Student: The target is a DUF3717 domain-containing protein from Burkholderiaceae.

Target sequence: MPSDTYSISELEIAINYWRERFPSRGDELALCPEASALATLYASMIVHAQQTFSFQEQNGRVRAALDAAYEVLQR

Starting nanobody, numbered sequentially: EVQLQASGGGFVQPGGSLRLSCAASGSTLSDFDMGWFRQAPGKEREFVSAIFPSDDETSYYADSVKGRFTISRDNSKNTVYLQMNSLRAEDTATYYCAPLYLYLRGDESDYWGQGTQVTVSS

Predicted structure:
Amino acid sequence: MPSDTYSISELEIAINYWRERFPSRGDELALCPEASALATLYASMIVHAQQTFSFQEQNGRVRAALDAAYEVLQR
Amino acid sequence: EVQLQASGGGFVQPGGSLRLSCAASGSTLSDFDMGWFRQAPGKEREFVSAIFPSDDETSYYADSVKGRFTISRDNSKNTVYLQMNSLRAEDTATYYCAPLYLYLRGDESDYWGQGTQVTVSS
Repeated sequence: MPSDTYSISELEIAINYWRERFPSRGDELALCPEASALATLYASMIVHAQQTFSFQEQNGRVRAALDAAYEVLQR
Repeated sequence: EVQLQASGGGFVQPGGSLRLSCAASGSTLSDFDMGWFRQAPGKEREFVSAIFPSDDETSYYADSVKGRFTISRDNSKNTVYLQMNSLRAEDTATYYCAPLYLYLRGDESDYWGQGTQVTVSS
């Protein structure tokens, strides 16, 4: 059973999973909604020098995006 | 293809000032949490400063640059700036701008561009 604690590296992997699933063809910086929700959390972690976060403390969009990515990637 | 173009670097003496500019073609930078990062040879890329899209444009700084650097944004010019004052030798690095989500610890850096060199030496 995966722990409630995610690392910043696991978040990076999930962001890249969504970017690869919905690659941009024009605006290469544009993000699908799932990648965008995860990227917002990531930005907060960068500016606060955070290395981990709690899954259950996150909003539903973030939790769903992580769950869907890691259902495929098998955490 | 999006090109994140950092410019405004140069050679400067300790205590000097430089202003860096970050522009993009093919993307609207005001939609993103934009950041400045730097990398000295043989070191990992490190966070310098960020500015978030909001009415108040909330800004963040690494402890090493706080009080000396100021990040700003001009959305009408699709440009982000980094004003660097009181420069020190340890500020010597290549400076890059990107949305914060591109600060990936892996080698997923297709969008970083070439950066702009800042050299602080007496």

All structures and binding effects here are predicted by computation, not measured in a laboratory.

The first round is P99W, in the nanobody's CDR3. What happens?

Tutor: It ranks far lower than the start, which remains the working design. P99 rests against target L29, while the tryptophan variant has no reliable binding pose. A large ring may not fit there, or the loop may need proline's rigidity.

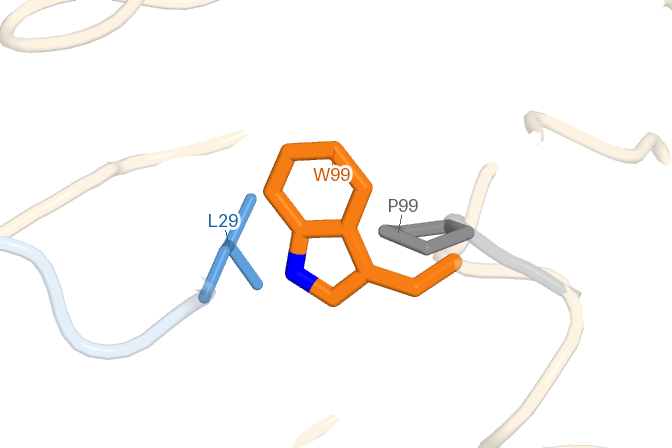
P99W beside target L29, overlaid on the earlier pose, with the old side chain gray, the new one orange and target residues blue. The close-ups each come from a single predicted structure, whose polar contacts are dashed; a bond that most other predictions lack is treated as absent in the text.

Student: What about S27N, in CDR1?

Tutor: It ranks about level and is not kept. Serine hydrogen-bonds to target D27 and touches target L29. Asparagine retains only the L29 contact, so that hydrogen bond seems dispensable.

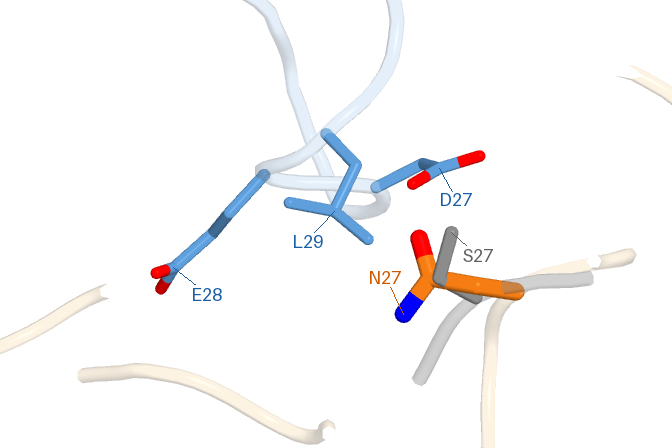
S27N with target D27, E28 and L29.

Student: And Y101E, in CDR3?

Tutor: That is expected to hurt badly. Tyrosine lies against the target's R19, L31 and A39 and hydrogen-bonds to the backbone of its L29. With glutamate, no pose is trustworthy. The nearby arginine apparently cannot compensate for replacing a ring with a charge among nonpolar side chains.

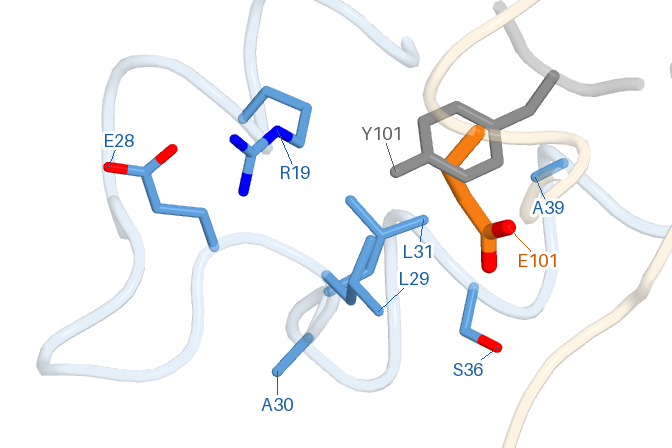
Y101E with target R19, L29, L31 and A39.

Student: How does P99T do?

Tutor: It ranks far lower. Proline's contact with target L29 gives way to an uncertain pose, as with tryptophan. Since threonine is small, bulk alone cannot explain both results, and proline probably sets the shape of CDR3.

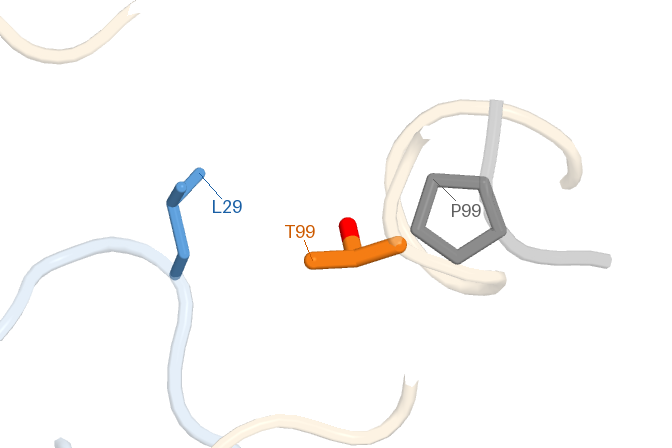
P99T beside target L29.

Student: Next comes F52Y+Y101F+L102S+R105T.

Tutor: The set ranks much lower, with no dependable pose. In the working design, CDR2's F52 covers target A43 and V47. In CDR3, Y101 bonds to the backbone of target L29, L102 grazes target R19 and L29, and R105 makes a backbone hydrogen bond to target E12. Any of these mutations could be responsible.

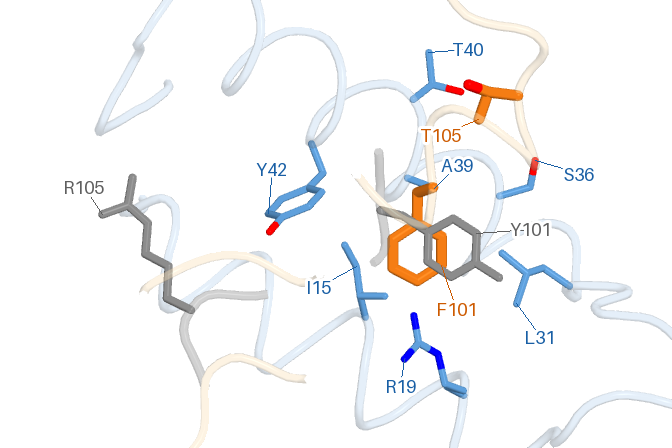
Y101F and R105T with target I15, R19, L31, A39 and Y42.

Student: What does Y103T do, in CDR3?

Tutor: It ranks far higher and becomes the working design. Tyrosine leans on target I46 and makes a backbone hydrogen bond to target Y42. Threonine gives up I46, keeps the backbone bond and adds a side-chain hydrogen bond to Y42. The nanobody's Y111 also gains a hydrogen bond to target E28. A smaller residue may let the loop settle better.

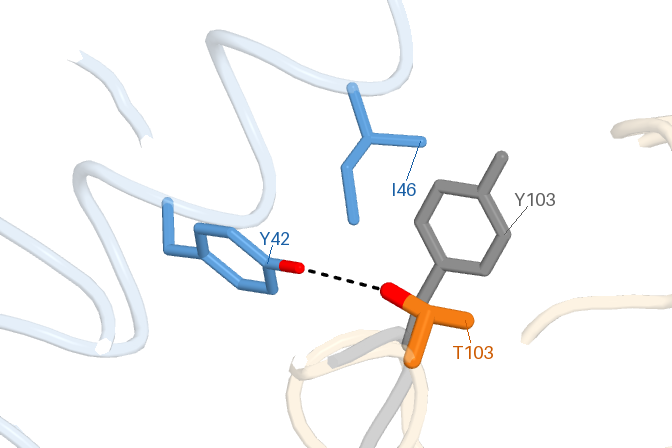
Y103T with target Y42 and I46.

Student: And L100I, in the same loop?

Tutor: This is expected to help greatly, and it joins the working design. Both isomers nestle against target A43 and I46, so the contacts don't explain the gain. Isoleucine branches closer to the backbone, which might steady the loop or fit this nonpolar patch more snugly.

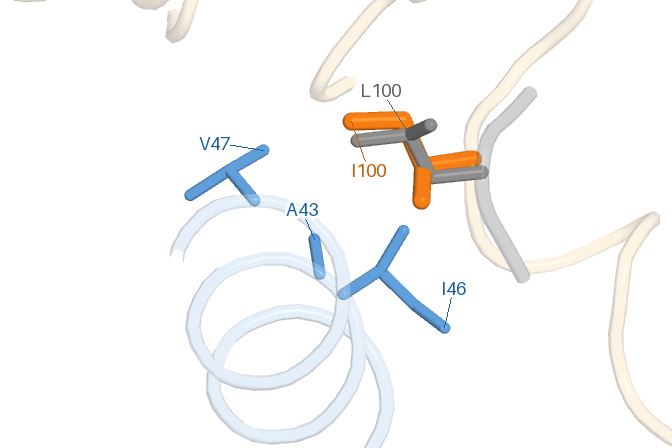
L100I with target A43, I46 and V47.

Student: What about its neighbor, with L102A?

Tutor: It ranks far lower. Leucine only brushes target L29, and alanine makes no lasting contact. Elsewhere, the nanobody's F32 loses target A30, and its Y111 switches its hydrogen bond from target E28 to R19. L102 may therefore support the loop that positions other residues.

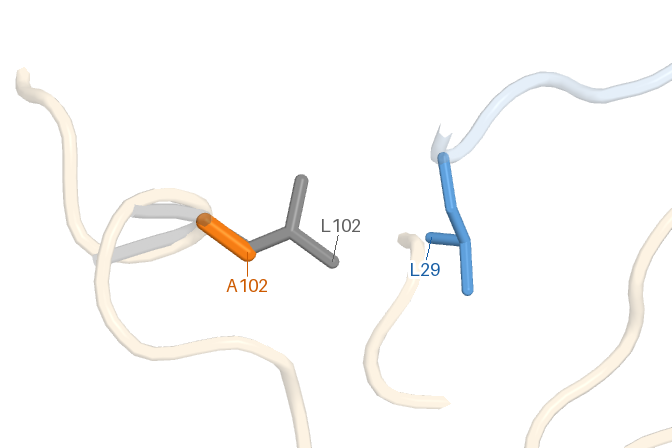
L102A beside target L29.

Student: How does T28Y+F32L+Y101S+R105E fare?

Tutor: Together they are expected to hurt badly. In CDR1, position 28 loses its faint touch on target D27, and L32 keeps target L29 but not A30. In CDR3, S101 retains only target A39, and E105 loses the backbone bond to target E12, which may repel it. The nanobody's T103 and L104 also lose their hydrogen bonds to target Y42. The damage is too widespread to assign to one mutation.

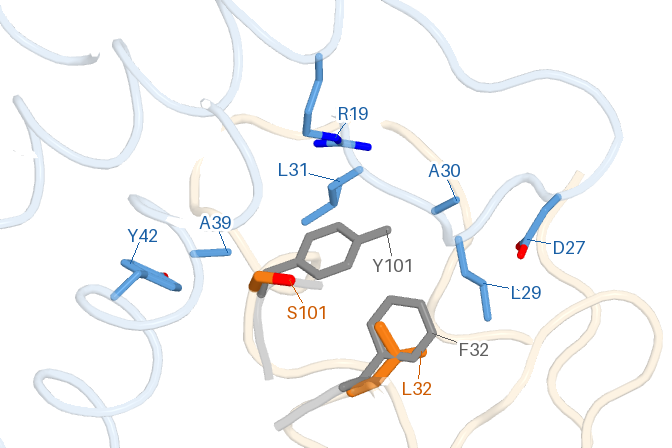
Y101S and F32L with target R19, L29, A30, L31 and A39.

Student: And G26A+F52Y+Y101R+Y111H?

Tutor: That ranks far lower. In CDR1, A26 loses glycine's slight contact with target D27, and Y52 only skims the target's A43, S44 and V47, where phenylalanine sits firmly. R101 holds only target L31, and H111, late in CDR3, loses target E28 and L29. Altering the aromatic residues plausibly loosens several parts of the interface at once.

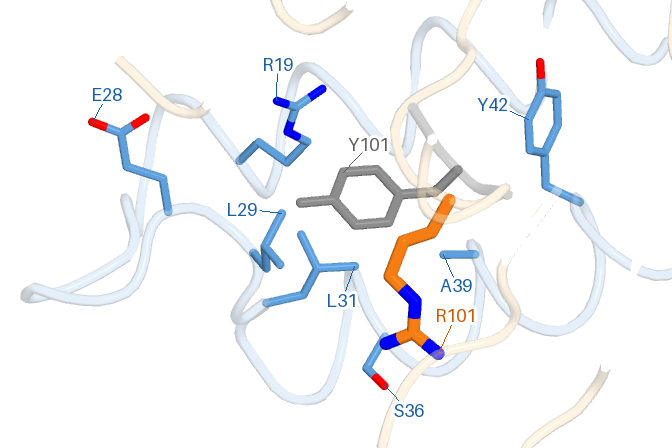
Y101R with target R19, L29, L31 and A39.

Student: What happens with T103N?

Tutor: The ranking is essentially unchanged, so threonine stays. Asparagine makes the same backbone and side-chain hydrogen bonds to target Y42, and either small polar residue appears to serve.

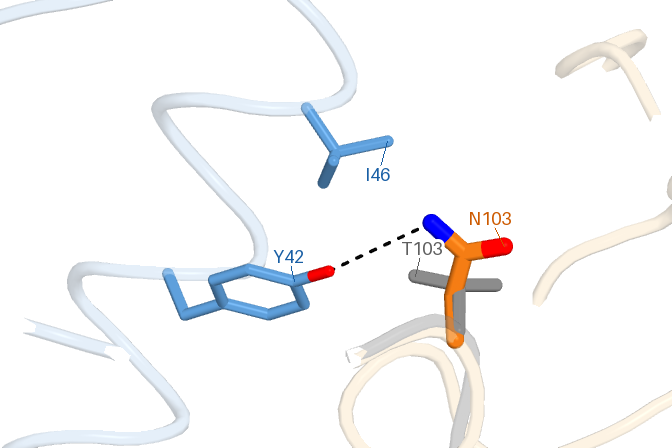
T103N with target Y42 and I46.

Student: Now T28N+T103L+R105L+D110K.

Tutor: This ranks higher, and the whole set enters the working design. L103 trades the hydrogen bonds to target Y42 for nonpolar contact with Y42 and I46. L105 gives up the backbone bond to target E12 and lies against target R19. N28 grazes target D27 as threonine does, while K110, in CDR3, comes just within reach of target E28, which aspartate does not.

Some contacts disappear, including the salt bridge from the nanobody's D107 to target R19 and its Y101 contact with target A39. Added nonpolar packing may outweigh these losses, though no single mutation can be credited.

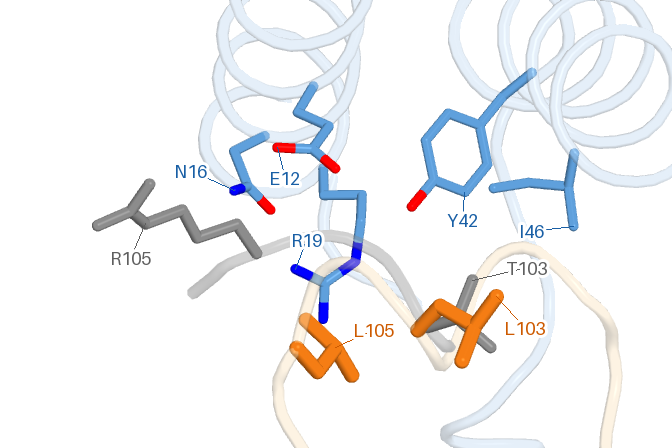
T103L and R105L with target E12, R19, Y42 and I46.

Student: What about G26P+A50P+I100Y+L104G?

Tutor: The combination ranks much lower. P26 loses the light touch on target D27, and P50, in CDR2, shifts from skimming target V47 to contacting A43. Y100 keeps target A43 but exchanges I46 for A39, while G104 lacks the side chain that leucine lays on target E12 and I15. The nanobody's D33 also moves its hydrogen bond from target T40 to S36, suggesting a displaced fit.

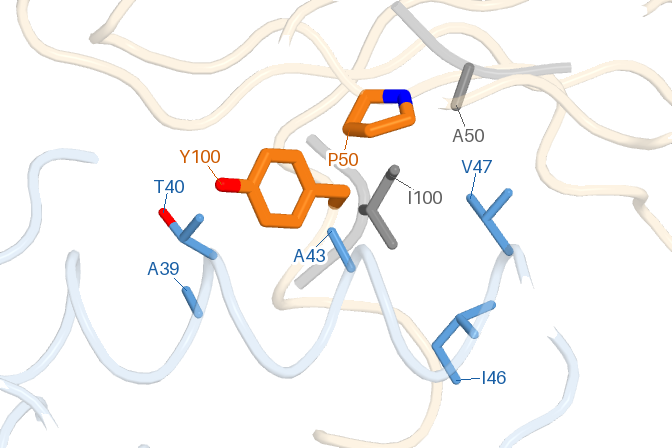
I100Y and A50P with target A39, A43, I46 and V47.

Student: And Y101H by itself?

Tutor: It is expected to hurt a great deal. Like tyrosine, histidine contacts target L31 and bonds to the backbone of target L29. The only contact lost is between the nanobody's L105 and target R19, which hardly explains so large a drop. Perhaps the smaller, more polar ring fills the site poorly.

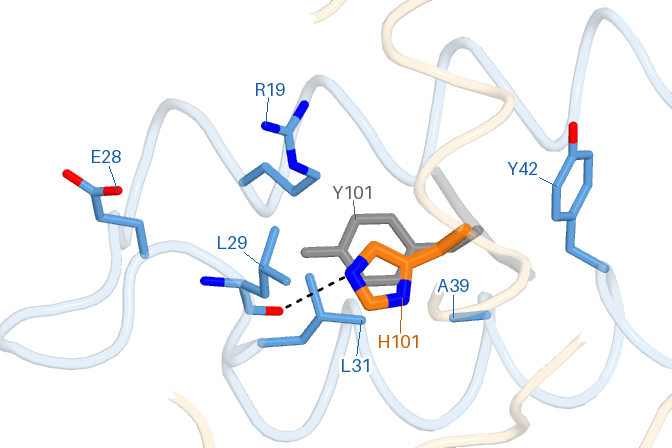
Y101H with target R19, L29 and L31.

Student: How does F32L+D33M+I100V+L105R compare?

Tutor: It ranks far below the working design. L32 loses target A30, and M33, also in CDR1, keeps target A43 but loses aspartate's hydrogen bond to T40. V100 no longer reaches target I46, and R105 leaves target R19 and merely brushes N16. The nanobody's F52 and L103 lose packing too, so the hold on the target's helical surface seems to loosen broadly.

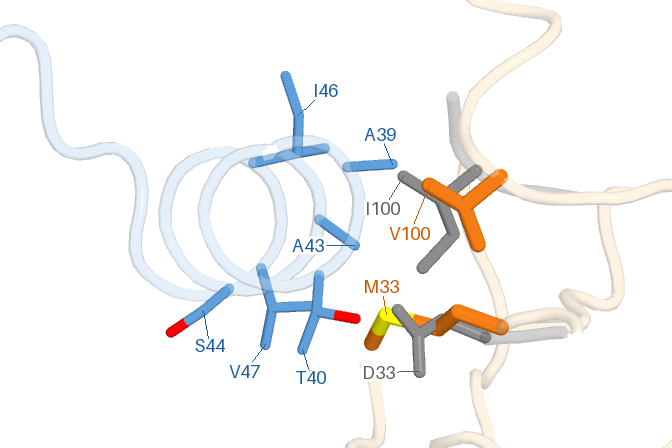
I100V and D33M with target T40, A43 and I46.

Student: What does L104E do?

Tutor: It ranks lower and is set aside. Leucine contacts target E12 and I15. Glutamate keeps E12, loses I15, and gains a salt bridge to target R19 and a backbone bond to Y42. Although the nanobody's Y101 and L102 gain packing, its F32 loses target A30 and its D33 loses the bond to T40. The salt bridge may not repay uncovering I15 and placing an acid beside E12.

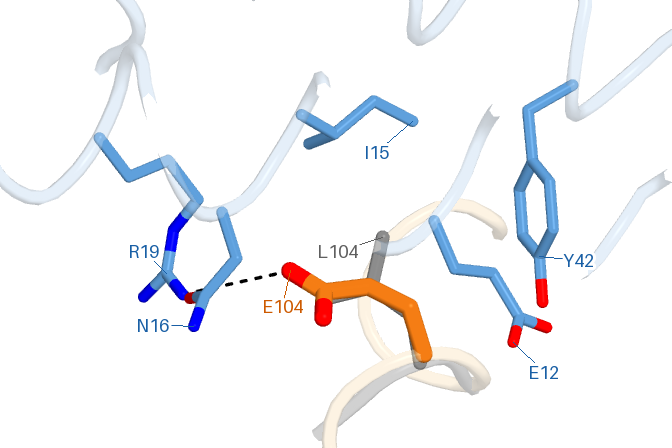
L104E with target E12, I15, R19 and Y42.

Student: Next is G26D+F52M+I100N+Y111N.

Tutor: These are expected to hurt severely, and no convincing pose emerges. In the working design, G26 is close to target D27, F52 and I100 cover the patch around target A43, and Y111 engages target E28 and L29. Lost nonpolar surface and an acid near D27 are both plausible causes.

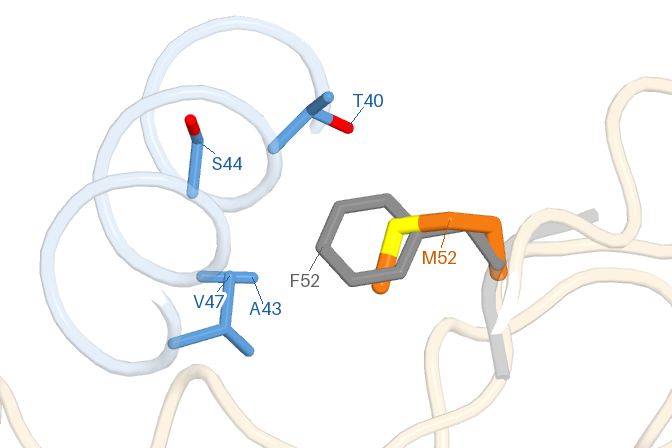
F52M overlaid on the earlier pose, with target A43, S44 and V47.

Student: And F32V+D33G+F52Y+Y111N?

Tutor: It ranks far lower, again with an unresolved pose. F32 and Y111 normally meet the target loop around L29, while D33 bonds to target T40 and F52 covers A43, S44 and V47. Disturbing both regions together may leave too little to orient the nanobody.

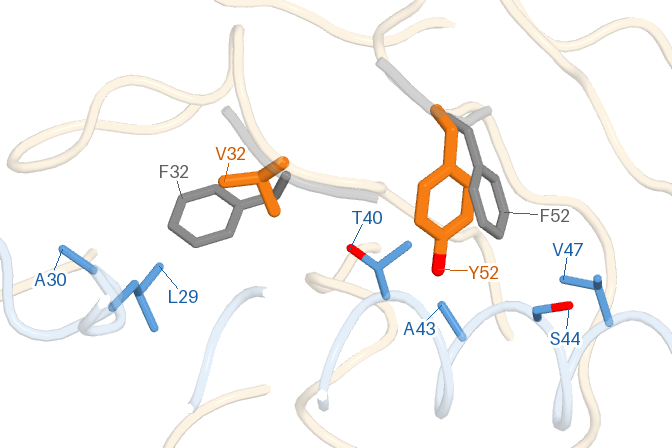
F52Y and F32V overlaid on the earlier pose, with target L29, A30, A43 and V47.

Student: What about G26H+N28D+Y101F+Y111V?

Tutor: That ranks much lower. H26 and D28 lose the faint contacts with target D27, and V111 loses target E28 and L29. F101 sits against target L29, L31 and A39, but has no hydroxyl and loses the bond to the L29 backbone. That bond may matter, though the other mutations prevent a firm conclusion.

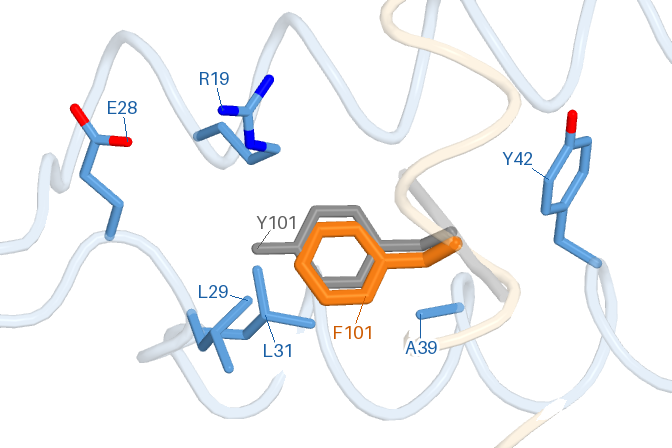
Y101F with target L29, L31 and A39.

Student: Which design comes out best overall?

Tutor: The one carrying T28N+L100I+Y103L+R105L+D110K. It ranks far higher than the start, and its interface is predicted with confidence.

Final sequence: EVQLQASGGGFVQPGGSLRLSCAASGSNLSDFDMGWFRQAPGKEREFVSAIFPSDDETSYYADSVKGRFTISRDNSKNTVYLQMNSLRAEDTATYYCAPIYLLLLGDESKYWGQGTQVTVSS

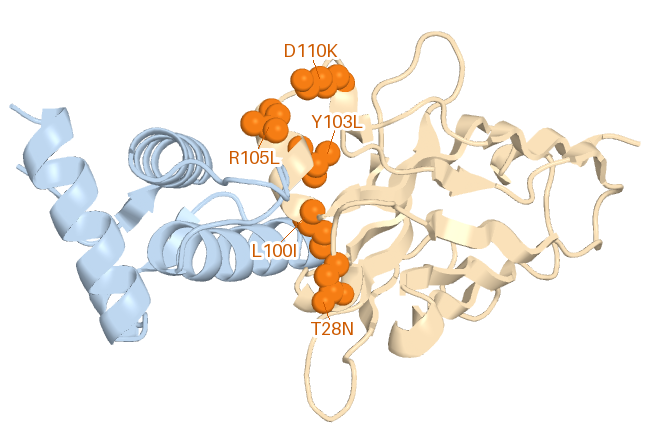
The final complex, with the target pale blue, the nanobody pale orange and side chains that differ from the start as orange spheres.

Student: So what does this target want from a binder?

Tutor: The predictions favor nonpolar coverage of two regions, supported by hydrogen bonds. At the target's loop from D27 to L31, the nanobody's F32, P99, Y101 and Y111 gather around L29, with framework V2 and L4. Proline at 99 and tyrosine at 101 have direct support from single mutations, as does the nearby leucine at 102. The case for rings at 32 and 111 rests on combined mutations.

On the target's helix from T40 to H48, the favored arrangement is isoleucine at nanobody position 100 against A43 and I46, with F52 and framework F47 and Y60 around V47, and D33 bonding to T40. Position 103 prefers something smaller than tyrosine: threonine or asparagine bonding to target Y42, or leucine as part of the final combination. Beside it, leucine at 104 covers target E12 and I15, and leucine at 105 is compatible with target R19.

The predictions disfavor acids at 101 or 104, even with target R19 nearby, along with histidine at 101, alanine at 102 and replacing P99. A residue that scarcely meets the target can still matter, and a new salt bridge does not guarantee better predicted binding.